The starting design was a 64-residue minibinder with two helices and a short C-terminal tail, modelled against a largely helical surface of a CBS domain-containing protein from Acidobacteriota.

Target sequence: MTIKDLIDSRKDFYSIADDVTVHEAARYLREKEIRSVGVCDRQGKLLGVVSQSDISDKVAAENKCPAWMRVSEIMTSELTVVPPETSLDECVRLMEKHRFFHLPVVDQQGQYRGMISVRDILTVIALDEKARADMLESFMFPQR

Starting binder sequence: SFDRDQAALFRNMRLNGAVAQRIDELVAEGSPEAIEEAMRLGRRLHRIAQAIFRIIRRMGPREQ

Folding the sequences together gives this model.
Amino acid sequence: MTIKDLIDSRKDFYSIADDVTVHEAARYLREKEIRSVGVCDRQGKLLGVVSQSDISDKVAAENKCPAWMRVSEIMTSELTVVPPETSLDECVRLMEKHRFFHLPVVDQQGQYRGMISVRDILTVIALDEKARADMLESFMFPQR
Amino acid sequence: SFDRDQAALFRNMRLNGAVAQRIDELVAEGSPEAIEEAMRLGRRLHRIAQAIFRIIRRMGPREQ
Repeated sequence: MTIKDLIDSRKDFYSIADDVTVHEAARYLREKEIRSVGVCDRQGKLLGVVSQSDISDKVAAENKCPAWMRVSEIMTSELTVVPPETSLDECVRLMEKHRFFHLPVVDQQGQYRGMISVRDILTVIALDEKARADMLESFMFPQR
Repeated sequence: SFDRDQAALFRNMRLNGAVAQRIDELVAEGSPEAIEEAMRLGRRLHRIAQAIFRIIRRMGPREQ
């Protein structure tokens, strides 16, 4: 299974523009109940990722005003990204190597397609385990 | 520690993938002996999944 199937099955797509304020980004994260989000240009290209920890560490801990800062000032712009065709196993390997719990997905046209989390992968693992368990159980009562 | 838990999490996720692949290979082989081994590995796969769940609960949520 590739992450394309996971991405394509989603109802919701989350991103913010690079010129929004940190205040607006913080409200977006809270409203959507997500902890990180891709920051894109007007063409949908991924420019960076901003997280709740970025806001805490780079704004609140520095006693700065989030209404006077743009998200581009605090986002992470050196990113490891994956194309939608990447296997789940490769995503796990990259997460382990870089110690990330999320990977941004960018297609061959440079379009941001969303974010893959460890939780998303665990959901696939659970579904796959159930499917295999059902298949193996059928061998206990063979009909050939 | 969190670093040890993170390493254990990803190691178990990779092991889960490897065991699942071996099950699929054995089922494709299809001999009675291969199916019996696939069923043993199926129980192992379940235990690996439970270990992943316990590690995640211990670590709590994480963000990037």

All complexes described here were computed, and the binding outcomes are predictions drawn from them, not measurements.

The binder's first helix supplied most of the interface. Its Q6, L9 and F10 gathered around target F101, with F10 also reaching target M95, E96 and V118, while binder M13 lay against a hydrophobic patch formed by target V92, V118, I121, L122 and I125. Salt bridges joined binder R14 to target E96 and binder D24 to target R132, and binder A20, I23 and V27 followed the target helix from R132 to F139. From the second helix, I35, M39, I56 and M59 met target F139, M140, L122 and F101, respectively, and H46 formed a hydrogen bond with target E129. In the tail, E63 rested against target R35. Each round made one substitution in the best binder so far, termed the incumbent, and compared the variant with it.

Round 1 introduced L45Y in the second helix, and the variant ranked worse. The leucine had only grazed target E129 and R132, and with tyrosine the binder could not be placed reliably on the target. A bulky ring may be hard to accommodate beside these charged residues, although the uncertain model could not establish this.

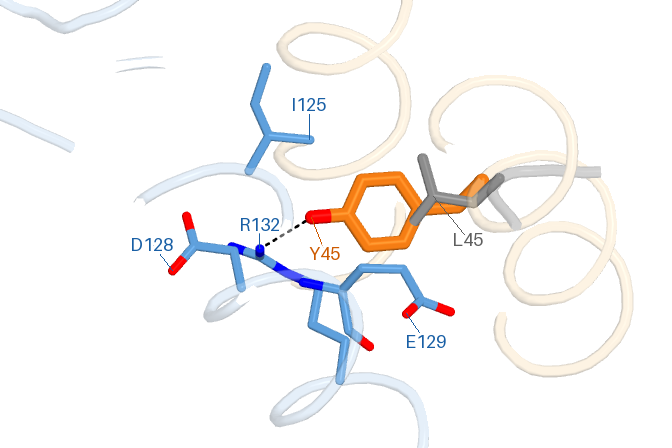
Binder substitution L45Y near target I125, D128, E129 and R132, with the old side chain in gray, the new one in orange and target residues in blue. The close-ups each come from a single predicted structure, whose polar contacts are dashed; a bond that most other predictions lack is treated as absent in the text.

In round 2, G42V reduced predicted binding. The glycine, about one turn earlier in the same helix, had made marginal contact with target L136, and the valine variant yielded no dependable complex. Valine branches close to the backbone and might have crowded a spot where glycine needed almost no room.

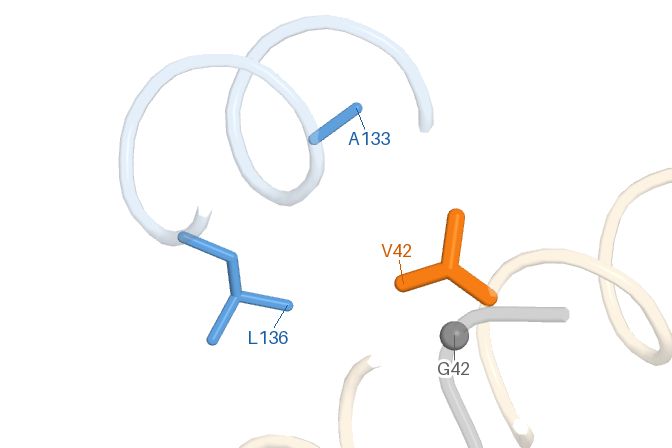
G42V on the binder, shown with target A133 and L136.

The first-helix substitution R14K, tested in round 3, was predicted to impair binding. Arginine had both lain against target E96 and formed a salt bridge with it, whereas lysine left the binding mode uncertain. Since both are positively charged, the result suggested that the reach or the broad hydrogen-bonding group of arginine mattered beyond its charge.

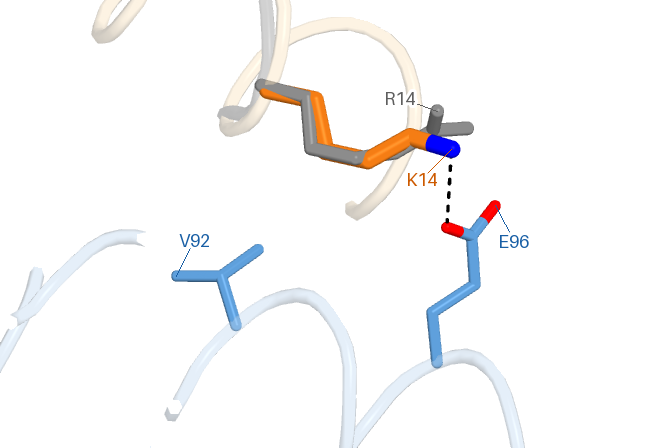
R14K on the binder beside target V92 and E96.

With L9E in round 4, the modelled interaction became weaker. Leucine had offered a nonpolar surface to the ring of target F101, and no trustworthy arrangement emerged for the glutamate variant. A plausible cost was that of drawing a carboxylate out of water and setting it against an aromatic side chain.

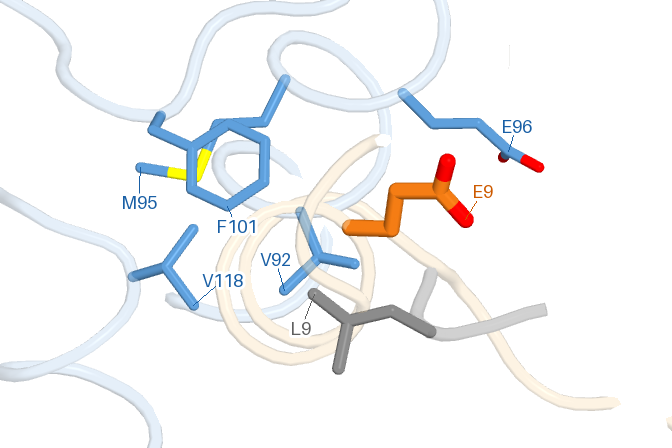
The L9E variant laid onto the earlier design's pose, with target V92, M95, E96, F101 and V118.

Round 5 tested Q6Y, which left predicted binding essentially unchanged. Tyrosine kept the glutamine's contact with target F101, extended to R99 and formed hydrogen bonds to the target backbone at M95 and F100. Binder F10 also gained target V92, but packing was lost between binder M13, R14 and E63 and target V118, E96 and R35, respectively. These gains and losses may have offset one another, and the substitution was not kept.

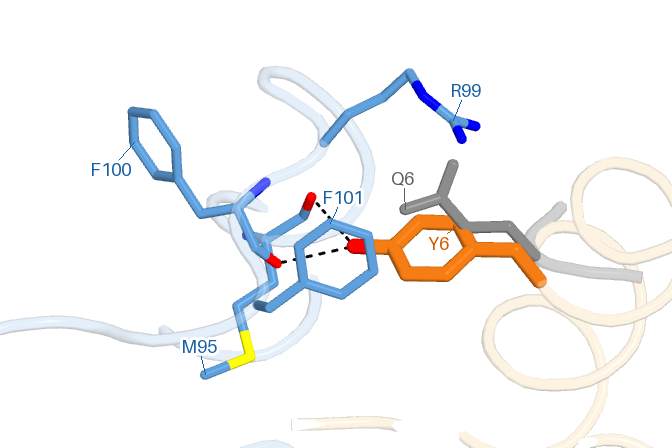
Q6Y on the binder among target M95, R99, F100 and F101.

G42Y, in round 6, ranked about the same as the incumbent. Where glycine had scarcely reached target L136, tyrosine lay against E129, A133 and L136 and hydrogen-bonded to E129. Elsewhere, binder R14 gained target V92 and binder Q64 engaged target R119, while binder A20, I23 and E63 parted from target R132, L136 and R35, respectively. Size alone therefore seemed not to explain the valine result, and branching or poor helix propensity was the likelier cause. Glycine was retained.

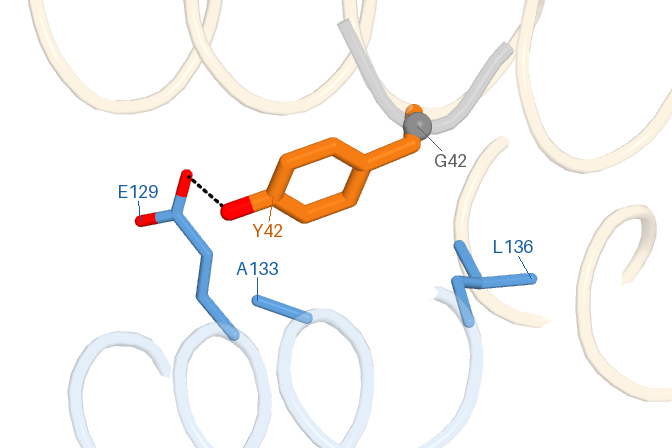
G42Y on the binder with target E129, A133 and L136.

Round 7 made F10A, giving a design expected to be a weaker binder. The phenylalanine had spanned target M95, E96, F101 and V118, and once it was cut back to a methyl group the binder had no well-defined position. The ring probably served as an anchor on this mostly hydrophobic surface.

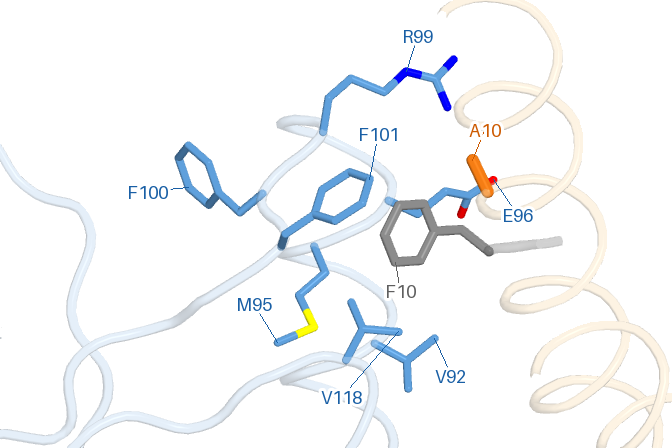
F10A on the binder, surrounded by target residues including M95, E96, F101 and V118.

In round 8, L45F lowered predicted binding. As with tyrosine, leucine's glancing contact with target E129 and R132 gave way to a complex that could not be modelled with confidence. Phenylalanine lacks the hydroxyl, so the shared aromatic ring appeared to be the difficulty. The starting design remained the incumbent.

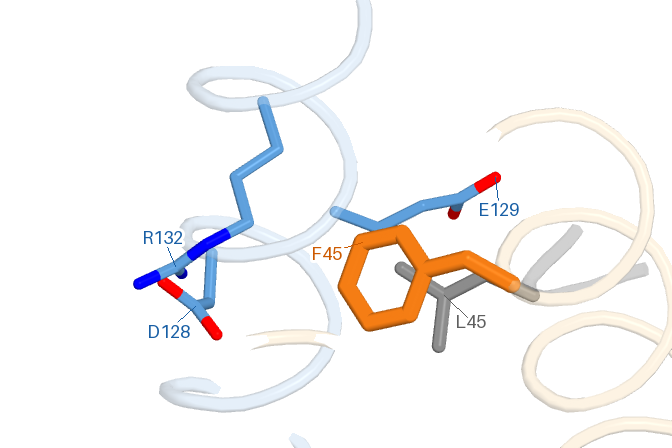
L45F on the binder near target D128, E129 and R132.

Round 9 introduced A49T in the second helix, and the variant ranked far better. Alanine had hardly reached target E129, whereas threonine settled against it. Binder R14 gained contact with target V92, binder F53 met target L122, and binder E63 moved from target R35 to F101. A slightly larger, partly polar side chain may have filled a gap beside the glutamate and helped seat both helices, although the local change was modest for so large an effect. This variant became the incumbent.

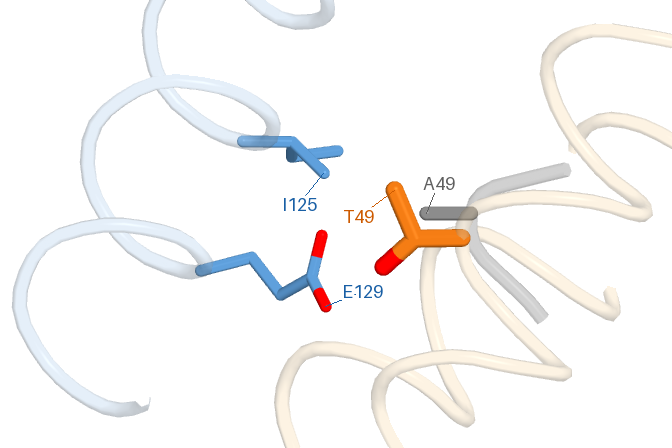
A49T on the binder beside target I125 and E129.

Q64N, at the binder's C-terminus, made little difference to predicted binding in round 10. Glutamine had brushed target F101, H102 and R119, and the shorter asparagine skimmed only F101 and H102, while binder E63 lost its contact with target F101. Such light contacts apparently contributed little, and the incumbent stood.

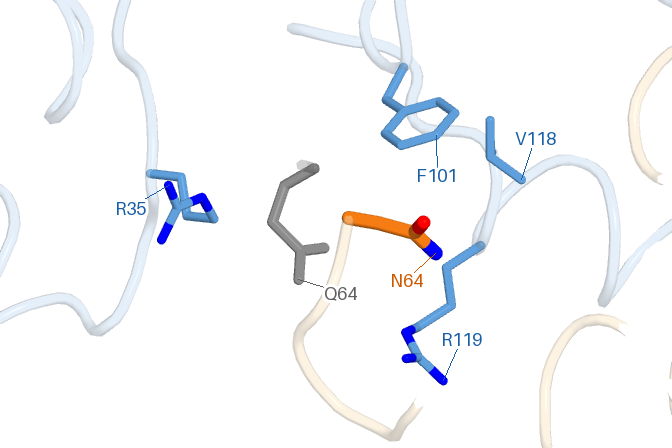
Q64N on the binder with target R35, F101, V118 and R119.

Round 11 tested Q64A, and the modelled interaction was about as strong as before. Alanine made no persistent contact with the target, giving up even the faint ones of glutamine. Together with the asparagine result, this implied that the terminal amide side chain was dispensable, but without a gain the substitution was not carried forward.

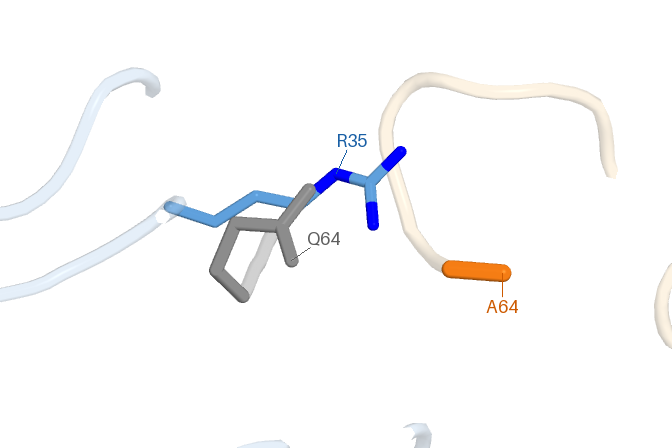
Q64A near target R35, with the old binder laid onto the new pose.

In round 12, F53W was predicted to impair binding. The incumbent's phenylalanine, in the second helix, lay across target L122 and A126. Tryptophan kept only L122, which binder I52 now also touched. The larger indole may have fitted poorly over the small A126, in a way that the added neighbouring contact did not make up for.

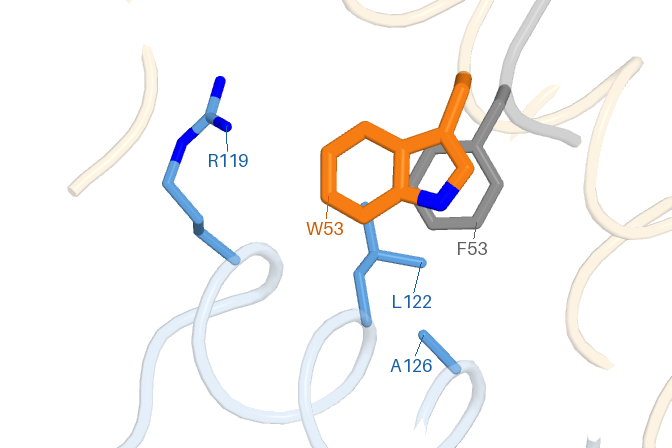
F53W on the binder alongside target R119, L122 and A126.

I35Q followed in round 13 and left the ranking much as it was. Glutamine rested on target F139 as isoleucine had, although binder M39 lost touch with target M140. At this end of the interface, the methylene groups of a polar side chain could evidently stand in for a hydrophobic one. Isoleucine stayed in the incumbent.

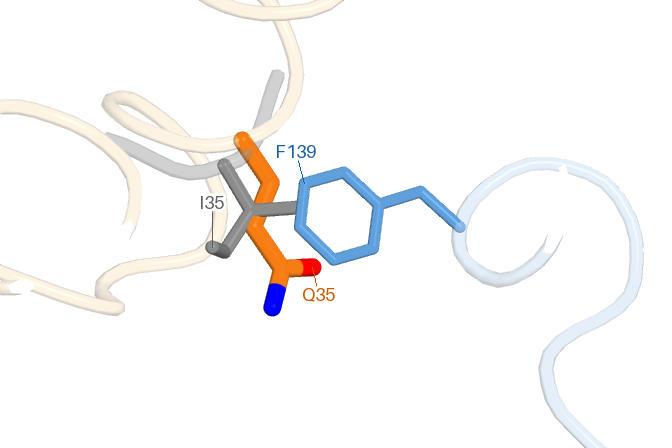
I35Q on the binder next to target F139.

Round 14 made L45D, and the modelled interaction weakened. In the incumbent, which now carried T49, leucine sat against target E129. Aspartate exchanged that contact for a salt bridge with target R132, and binder I23 replaced A20 against the same arginine. Lost packing, repulsion from target E129 or aspartate's low helix propensity may have outweighed the new ion pair. Taken with the aromatic variants, this suggested that a medium-sized aliphatic residue suited the position.

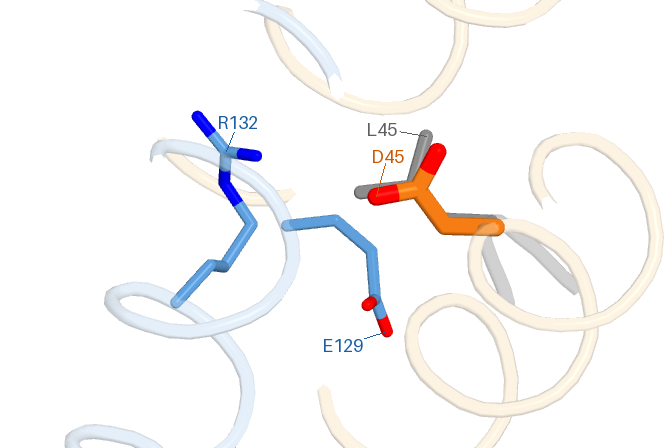
L45D on the binder with target E129 and R132.

With E63A in round 15, predicted binding improved. Both glutamate and alanine at this tail position lay against target F101, so the contacts did not explain the difference. One possibility was that alanine spared the binder the cost of holding a charge beside an aromatic ring. E63A joined A49T in the incumbent.

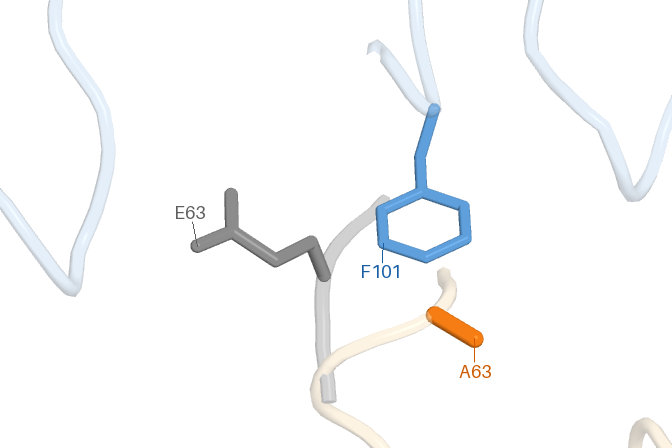
E63A on the binder beside target F101.

Round 16 tested I56H, late in the second helix, and the variant ranked better. Histidine leaned on target L122 as isoleucine had, while binder M13 lost its contacts with target V118 and I125. These changes offered no clear reason for the gain, though a flat, more polar ring might suit the rim of the hydrophobic patch. The substitution was kept.

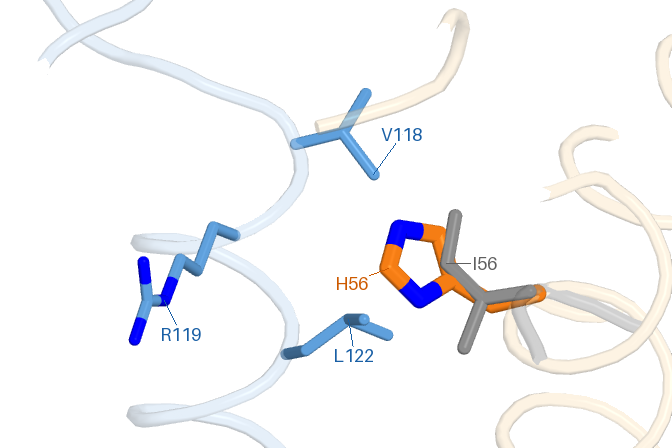
I56H on the binder near target V118, R119 and L122.

The best design overall carried A49T, I56H and E63A. It ranked far better than the starting design, and its interface was predicted with confidence.

Final binder sequence: SFDRDQAALFRNMRLNGAVAQRIDELVAEGSPEAIEEAMRLGRRLHRITQAIFRIHRRMGPRAQ

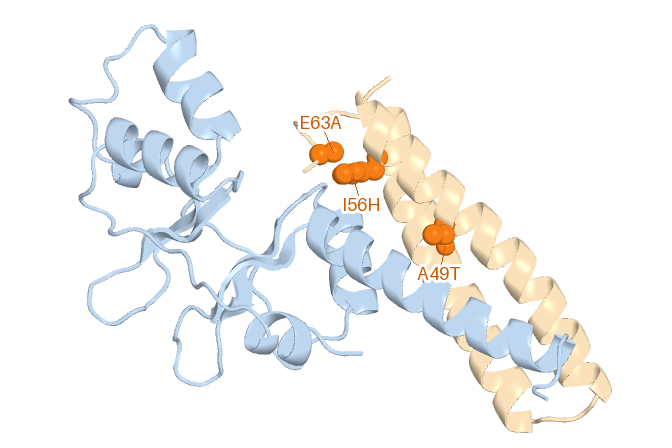
The whole final complex, with the target in pale blue, the binder in pale orange and the side chains changed by A49T, I56H and E63A as orange spheres.

Taken together, the predictions favored a binder that covered the target's hydrophobic surface from F101 to L122 and paired with the charged residues nearby. On the first helix, this meant a nonpolar residue at position 9, an aromatic anchor at 10, and arginine in preference to lysine at 14, facing target E96. Binder M13 on the hydrophobic patch, the salt bridge from binder D24 to target R132, and the contacts of binder I23, V27 and M39 with target residues from M135 to M140 were present in both the starting and final models, but those positions were never varied. On the second helix, the largest predicted gain came from threonine at 49 against target E129, with phenylalanine preferred at 53 and histidine at 56, both against target L122. In the tail, alanine was favored over glutamate at 63, beside target F101.

The substitutions tried at binder positions 6, 35 and 64 made little difference, as did tyrosine at 42, so added hydrogen bonds and contacts did not in themselves mean stronger predicted binding. What the models argued for avoiding was acidic side chains beside target F101, removal of the binder's ring at 10, valine at 42, an aromatic residue or aspartate in place of leucine at 45, and the larger ring of tryptophan at 53.